The surface this nanobody covers on its target, an archaeal HTH hxlR-type domain-containing protein, is made of helices and neighboring loops, with charged side chains scattered among nonpolar ones. All structures and binding outcomes here are computed, and none comes from an experiment.

Target sequence: MVPHSHGNGVCNCPIETSMVHIGRKWSINILRDLFSGRKRFKDFLDANPKLSTKMLSARLKELERDRFIEKKVVSTTPLIAEYGLTQKGRALDRILYELSVFSINHCCDEVGRLTPAQKEKALSEVREMLGL

Starting nanobody: QVQLQESGGGLVQPGGSLRLSCAASGSIFWLSNVGWYRQAPGKQREPVAISISDGSTNYAEPVKGRFTISRDNAQNKVYLQMNSLKPEDTAVYYCWLLSQFSPKRSWGQGTQVTVSS

A model of the two together, with the target as the first chain:
Amino acid sequence: MVPHSHGNGVCNCPIETSMVHIGRKWSINILRDLFSGRKRFKDFLDANPKLSTKMLSARLKELERDRFIEKKVVSTTPLIAEYGLTQKGRALDRILYELSVFSINHCCDEVGRLTPAQKEKALSEVREMLGL
Amino acid sequence: QVQLQESGGGLVQPGGSLRLSCAASGSIFWLSNVGWYRQAPGKQREPVAISISDGSTNYAEPVKGRFTISRDNAQNKVYLQMNSLKPEDTAVYYCWLLSQFSPKRSWGQGTQVTVSS
């Protein structure tokens, strides 16, 4: 589905436009995994035990079509492909960080279950993963 | 750096039970998938059980109904309760952790489980 609802090439709602690309089930998980250094089809399945091969294949094709990721065949016997973030894909780093800030502070366990030190440790690991 | 330390292995008779424990440090345990693999003599390391960070679990077919994985996020520990043990369960059992923030699993050093008369 192409997200064009108004205007002559101008975004009417930048939040909605972003969500068309990253709001599909599993899309943000795959992007997160690429930031963490995962590169191969099986790595994404290992990181996401509930993710099916059919769904992963579809999401990777969509992300590649939309130029968030690129695929490189590194061997043809056996066939081995590696995925990586494009410059466009890497631009999501701040978005993933702010999603993590929100969820750690407001959604992960009740306030008072996590110490400030535990929250900061989690956020520090997120920043490291993202290269921030 | 994640550090994992297993305990609770030993010698047990067929039909017996053991409880393995794994203490984790140096990682955000509550955000990680954690689990157990085992390696029998002359065989490749194989999966046993996984505790996913969302609270769900999964088991390899040979151990379903006999083994139970559980986790304690407050103490950063994962457990494997092993009931109705059989000689074919004899192996070194390895704890592992996979962080959302790292591409590779971290492994413990293993604990020996021997099921023998």

Numbering runs sequentially along each chain, without an antibody scheme. Each design edits the best nanobody so far, called the reference.

## Design 1: Serine to arginine

Problem: What does S102R do in the binder's CDR3 loop?

Solution: Computed binding goes up, and this becomes the reference. Arginine keeps serine's backbone hydrogen bond to target R38 and adds a salt bridge with target E125, the likely source of the gain.

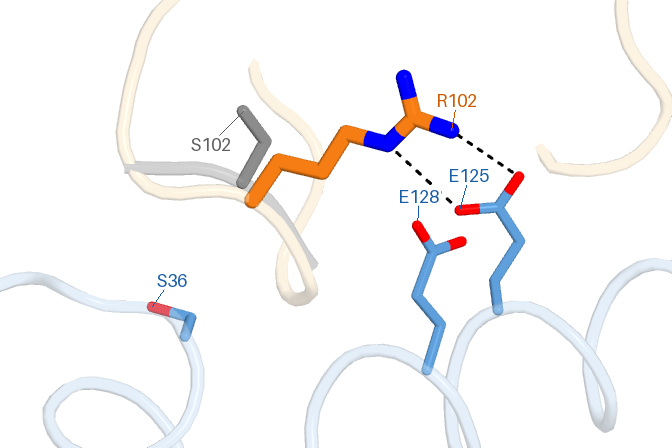
S102R near target S36, E125 and E128, with the old side chain gray, the new one orange and target residues blue. These views use one predicted model apiece and draw its polar contacts as dashes; the text follows the consensus of the predictions, so the two can differ.

## Design 2: A ring and two leucines

Problem: What about I28F in CDR1, with Q100L and F101L in CDR3?

Solution: The ranking hardly moves, so the reference stays. Both leucines preserve the old contacts: position 100 with target R32 and R38, and position 101 with target E125, V126 and M129. Binder F28 still lies against target K121 and A122 but loses E125.

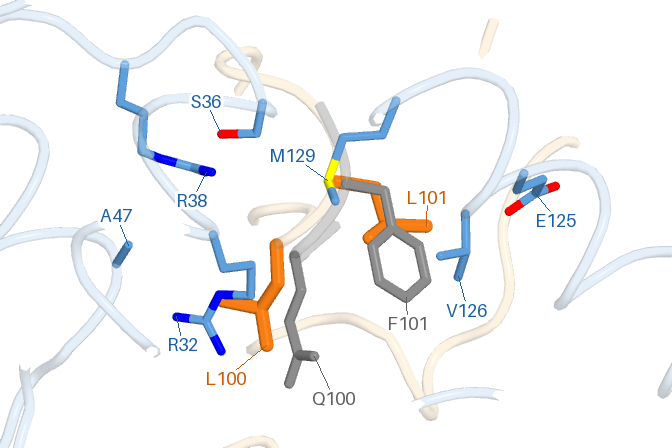
F101L and Q100L near target R32, R38, V126 and M129.

## Design 3: Aspartate and glycine

Problem: How does CDR3 take L98I, F101D and P103G?

Solution: The design ranks far lower, and the model cannot place it reliably. Binder F101 had rested on target V126 and M129, nonpolar neighbors that probably suit aspartate poorly. Glycine may also loosen a loop that proline stiffened.

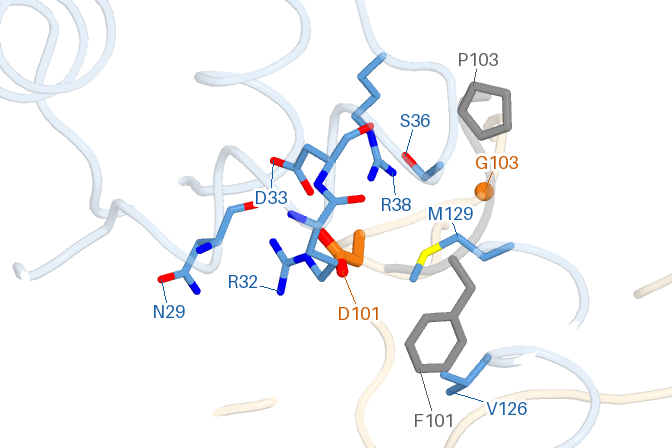
F101D and P103G laid onto the reference pose, near target S36, R38, V126 and M129.

## Design 4: Tyrosine at 101

Problem: What happens with S56I in CDR2, plus Q100L and F101Y?

Solution: The modelled interface deteriorates. Binder I56 packs against target K50, which serine only grazed, while binder Y101 trades target E125 for R32. Its hydroxyl may sit uneasily beside target V126 and M129, though no edit is isolated.

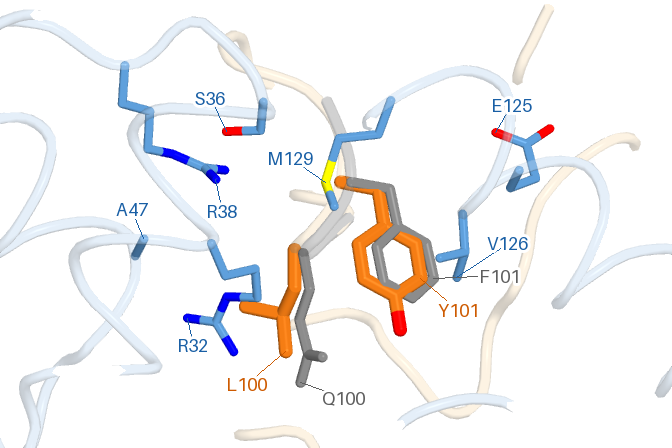
F101Y and Q100L near target R32, E125, V126 and M129.

## Design 5: Rings in CDR1

Problem: Do W30Y and N33H in CDR1, together with F101L, shift the prediction?

Solution: Computed binding is about level. Binder Y30 keeps target L114 and adds C108, H33 hydrogen-bonds to the backbone of target A47, and L101 keeps phenylalanine's partners. Losing the salt bridge between binder R105 and target D46 may offset the additions.

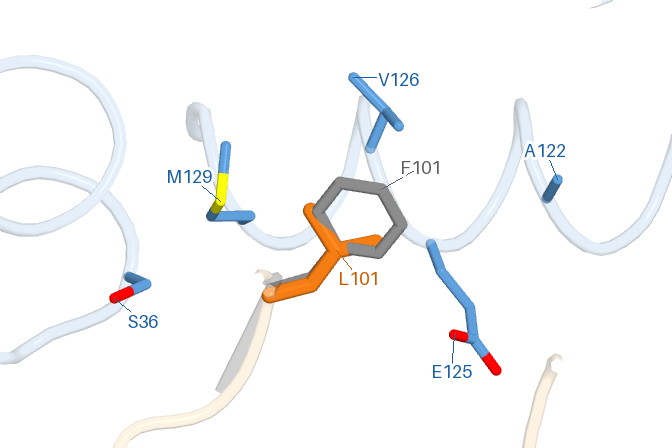
F101L near target E125, V126 and M129.

## Design 6: An edit in each CDR

Problem: What follows from N33M, D54E and P103Y?

Solution: The model rates it about the same. Binder M33 settles against target A47 and P49, and binder Y103 reaches target R38 and D43. In exchange, position 54 loses its salt bridge with target K50, and binder S99 and Q100 lose their backbone hydrogen bonds to target R38.

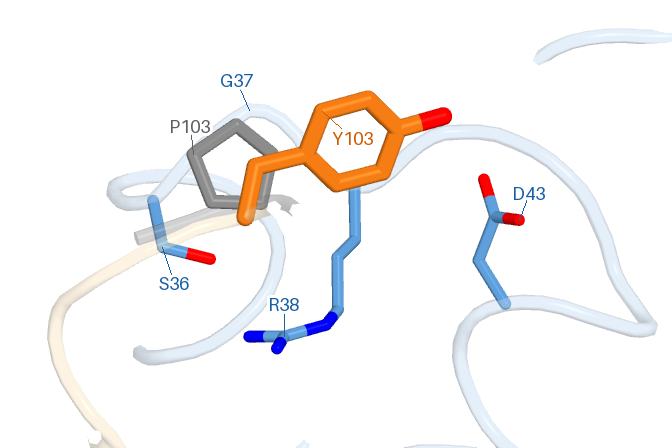
P103Y near target S36, G37, R38 and D43.

## Design 7: Methionine and two leucines

Problem: How does L31M in CDR1 fare alongside Q100L and F101L?

Solution: It is more likely to bind, by the model, and all three edits join the reference. Where binder L31 only brushed target A122, flexible M31 meets target V126. Binder L100 adds target A47, and binder W30 adds target I104. A closer nonpolar fit is plausible. Design 2 shares the leucines but also has I28F, so methionine cannot take sole credit.

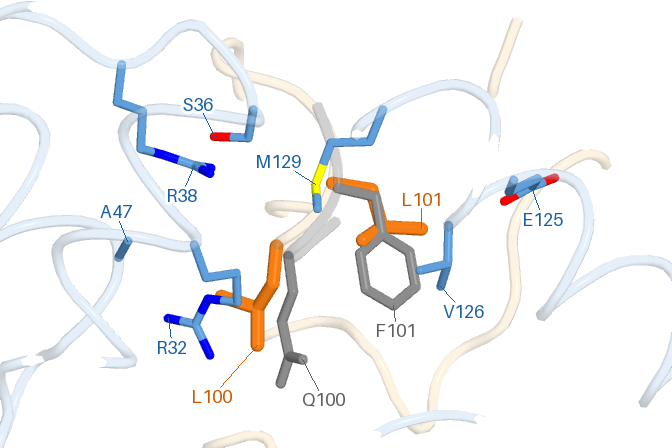
Q100L and F101L near target R32, A47, V126 and M129.

## Design 8: Glycine, tyrosine and lysine

Problem: What is the effect of S56G, S99Y and L101K?

Solution: Computed binding drops sharply, leaving no dependable pose. Glycine removes the side chain at a position that hydrogen-bonded to target K50, tyrosine adds bulk near target R38, and lysine brings charge toward target V126 and M129. Any of these could contribute.

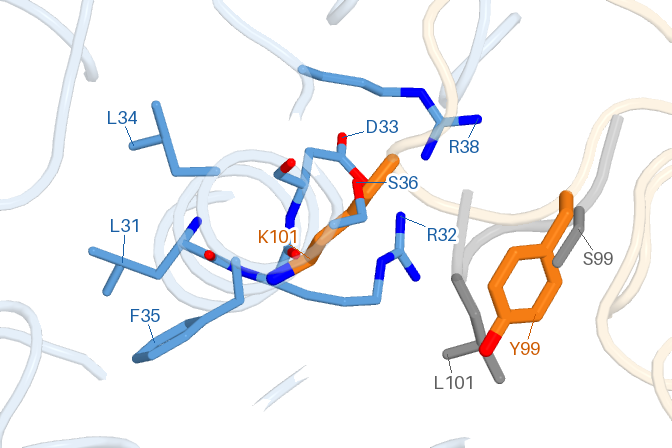
L101K and S99Y laid onto the reference pose, near target R32, D33, S36 and R38.

## Design 9: Phenylalanine at 28

Problem: What does I28F do alone?

Solution: It is expected to hurt. Isoleucine lay against target K121 and A122, whereas the ring touches target E125 instead. New contacts from binder S27 to target K121 and E125 apparently fail to compensate.

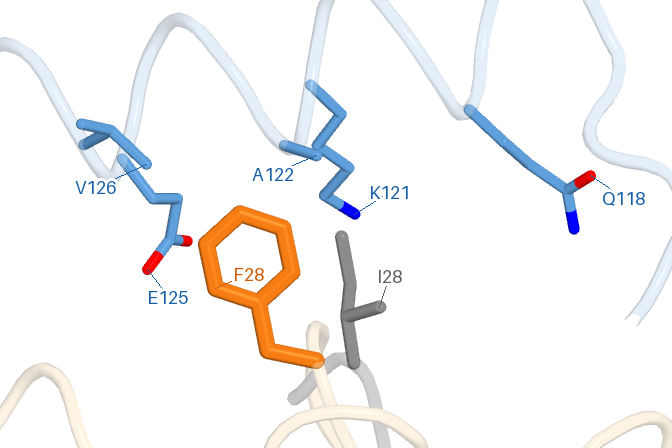
I28F near target K121, A122 and E125.

## Design 10: Aspartate at 56

Problem: And S56D alone?

Solution: The predicted effect is neutral, and the reference stands. A hydrogen bond to target K50 becomes a salt bridge. The added attraction may be cancelled by the cost of stripping water from the charges.

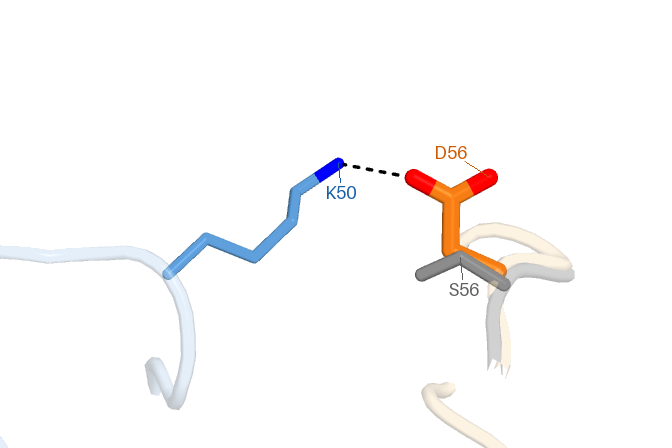
S56D beside target K50.

## Design 11: Proline at 102

Problem: How does CDR3 respond to R102P?

Solution: The design is much less likely to bind, by the model, and its position is uncertain. Arginine supplied a salt bridge to target E125 and a backbone hydrogen bond to target R38. Serine managed without that bridge, so proline's restricted backbone and missing amide hydrogen are the likelier trouble.

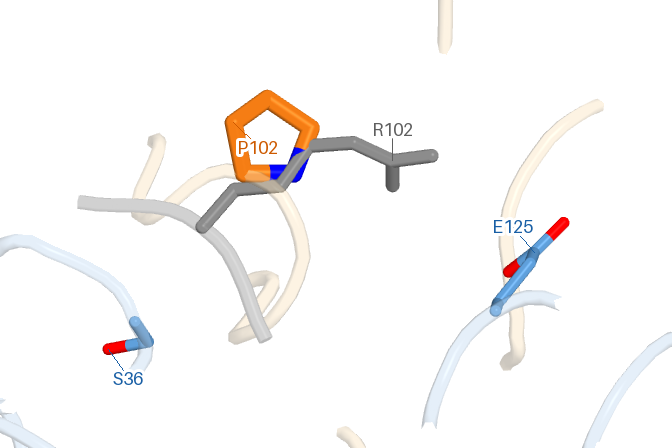
R102P near target S36 and E125.

## Design 12: CDR1 and CDR2 together

Problem: What if I28F and S56D are combined with F29I?

Solution: The modelled interface improves, making this the reference. Binder F28 now spans target K121, A122 and E125, while binder D56 both packs against target K50 and pairs with its charge. Position 29 has no lasting target contact before or after. It may reshape CDR1 to accommodate the ring, but the contacts do not settle this.

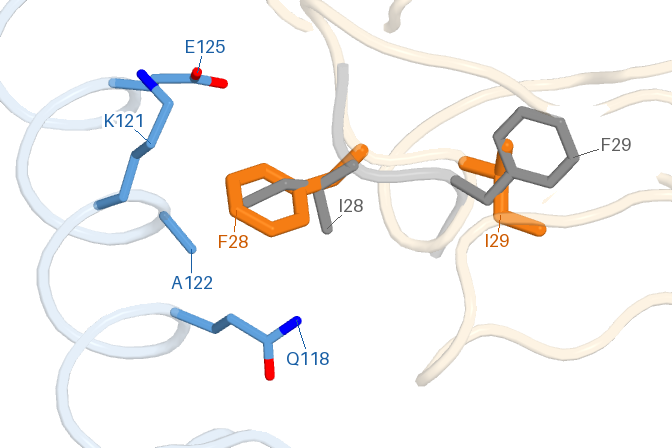
I28F and F29I with target Q118, K121, A122 and E125.

## Design 13: Two glutamates and a tyrosine

Problem: Where do D56E, R102Y and P103E leave the design?

Solution: It ranks lower. Binder E56 keeps the salt bridge to target K50, and Y102 keeps the backbone bond to target R38. However, binder E103 sits near target D43, where like charges may repel, and binder L101 loses target V126.

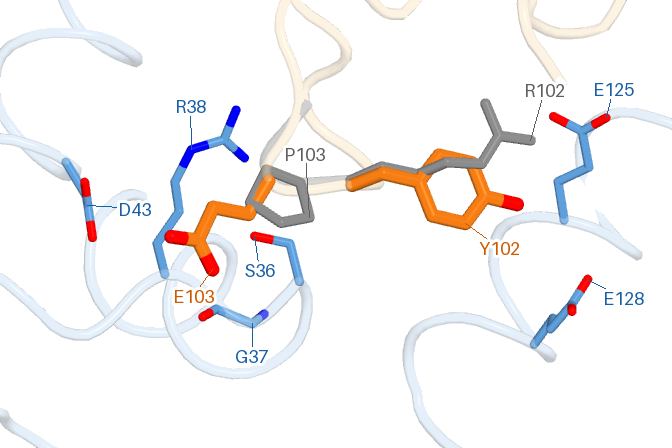
P103E and R102Y near target R38, D43 and E125.

## Design 14: Three rings

Problem: What comes of M31Y and N33Y in CDR1, with L98H in CDR3?

Solution: Computed binding falls steeply. Each ring adds contacts: Y31 with target V126, Y33 with target P49, and H98 with target R38. Yet binder F28 loses target K121 and E125, and binder D54 loses its salt bridge to target K50. The bulk may push the nanobody out of its earlier fit.

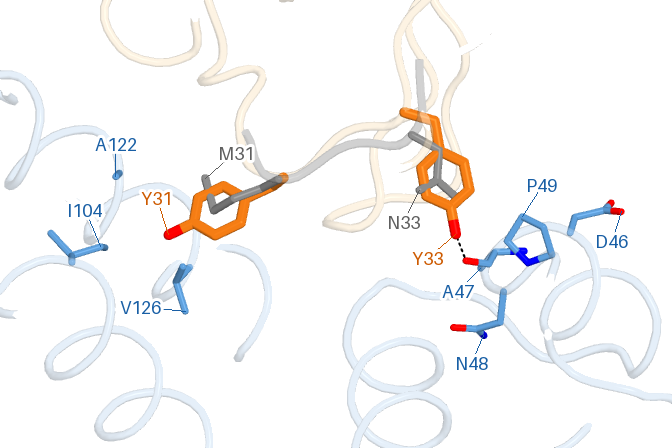
N33Y and M31Y near target A47, P49, A122 and V126.

## Design 15: Leucine to isoleucine

Problem: Does L100I in CDR3 matter?

Solution: The modelled interface gets worse. Isoleucine retains target R32 and the backbone bond to target R38 but loses target A47, while binder W30 loses target A122. Branching nearer the backbone probably fits this spot less well.

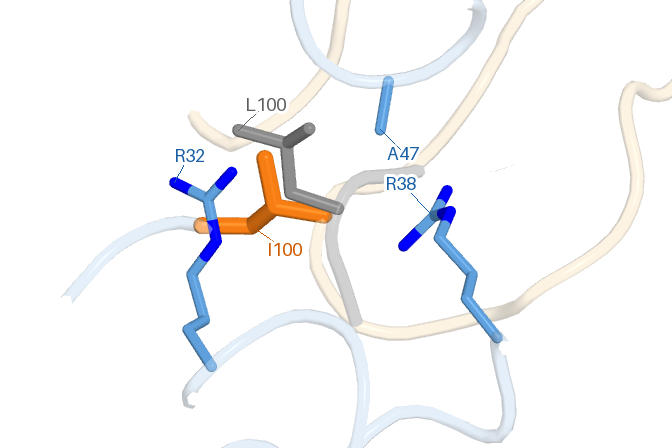
L100I near target R32, R38 and A47.

## What this target wants

The best is design 12, which ranks far above the start and has a confidently predicted interface. It carries I28F, F29I, L31M, S56D, Q100L, F101L and S102R.

Final nanobody: QVQLQESGGGLVQPGGSLRLSCAASGSFIWMSNVGWYRQAPGKQREPVAISISDGDTNYAEPVKGRFTISRDNAQNKVYLQMNSLKPEDTAVYYCWLLSLLRPKRSWGQGTQVTVSS

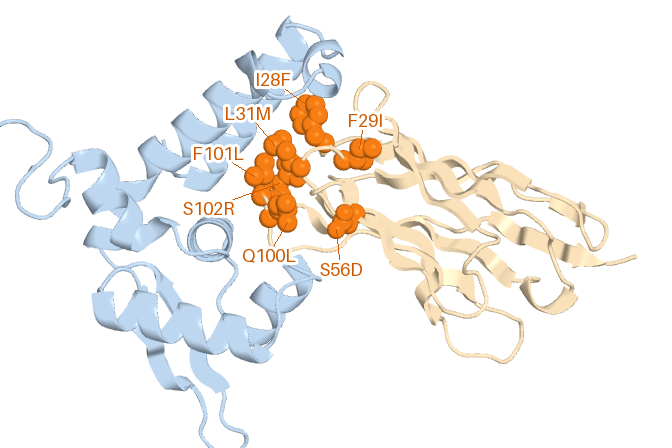
The final complex, with the target pale blue, the binder pale orange and side chains that differ from the start as orange spheres.

The predictions favor a CDR3 whose backbone hydrogen-bonds to target R38 from positions 99, 100 and 102. Leucine suits position 100, and leucine or phenylalanine suits 101, against target V126 and M129. Arginine is favored at 102, although its salt bridge to target E125 is absent from the final model.

In CDR1, the model favors nonpolar F28, W30 and M31 around target A122, with W30 also covering target I104, V111 and L114. The ring at 28 is part of a gain only alongside I29 and D56. In CDR2, I52 lies against target P49 and K50, while acidic D54 and D56 pair with that lysine.

The predictions argue against proline at binder position 102 and isoleucine at 100. Less certainly, since these came in combinations, they also disfavor charge at 101, glutamate at 103, and simultaneous rings at 31, 33 and 98.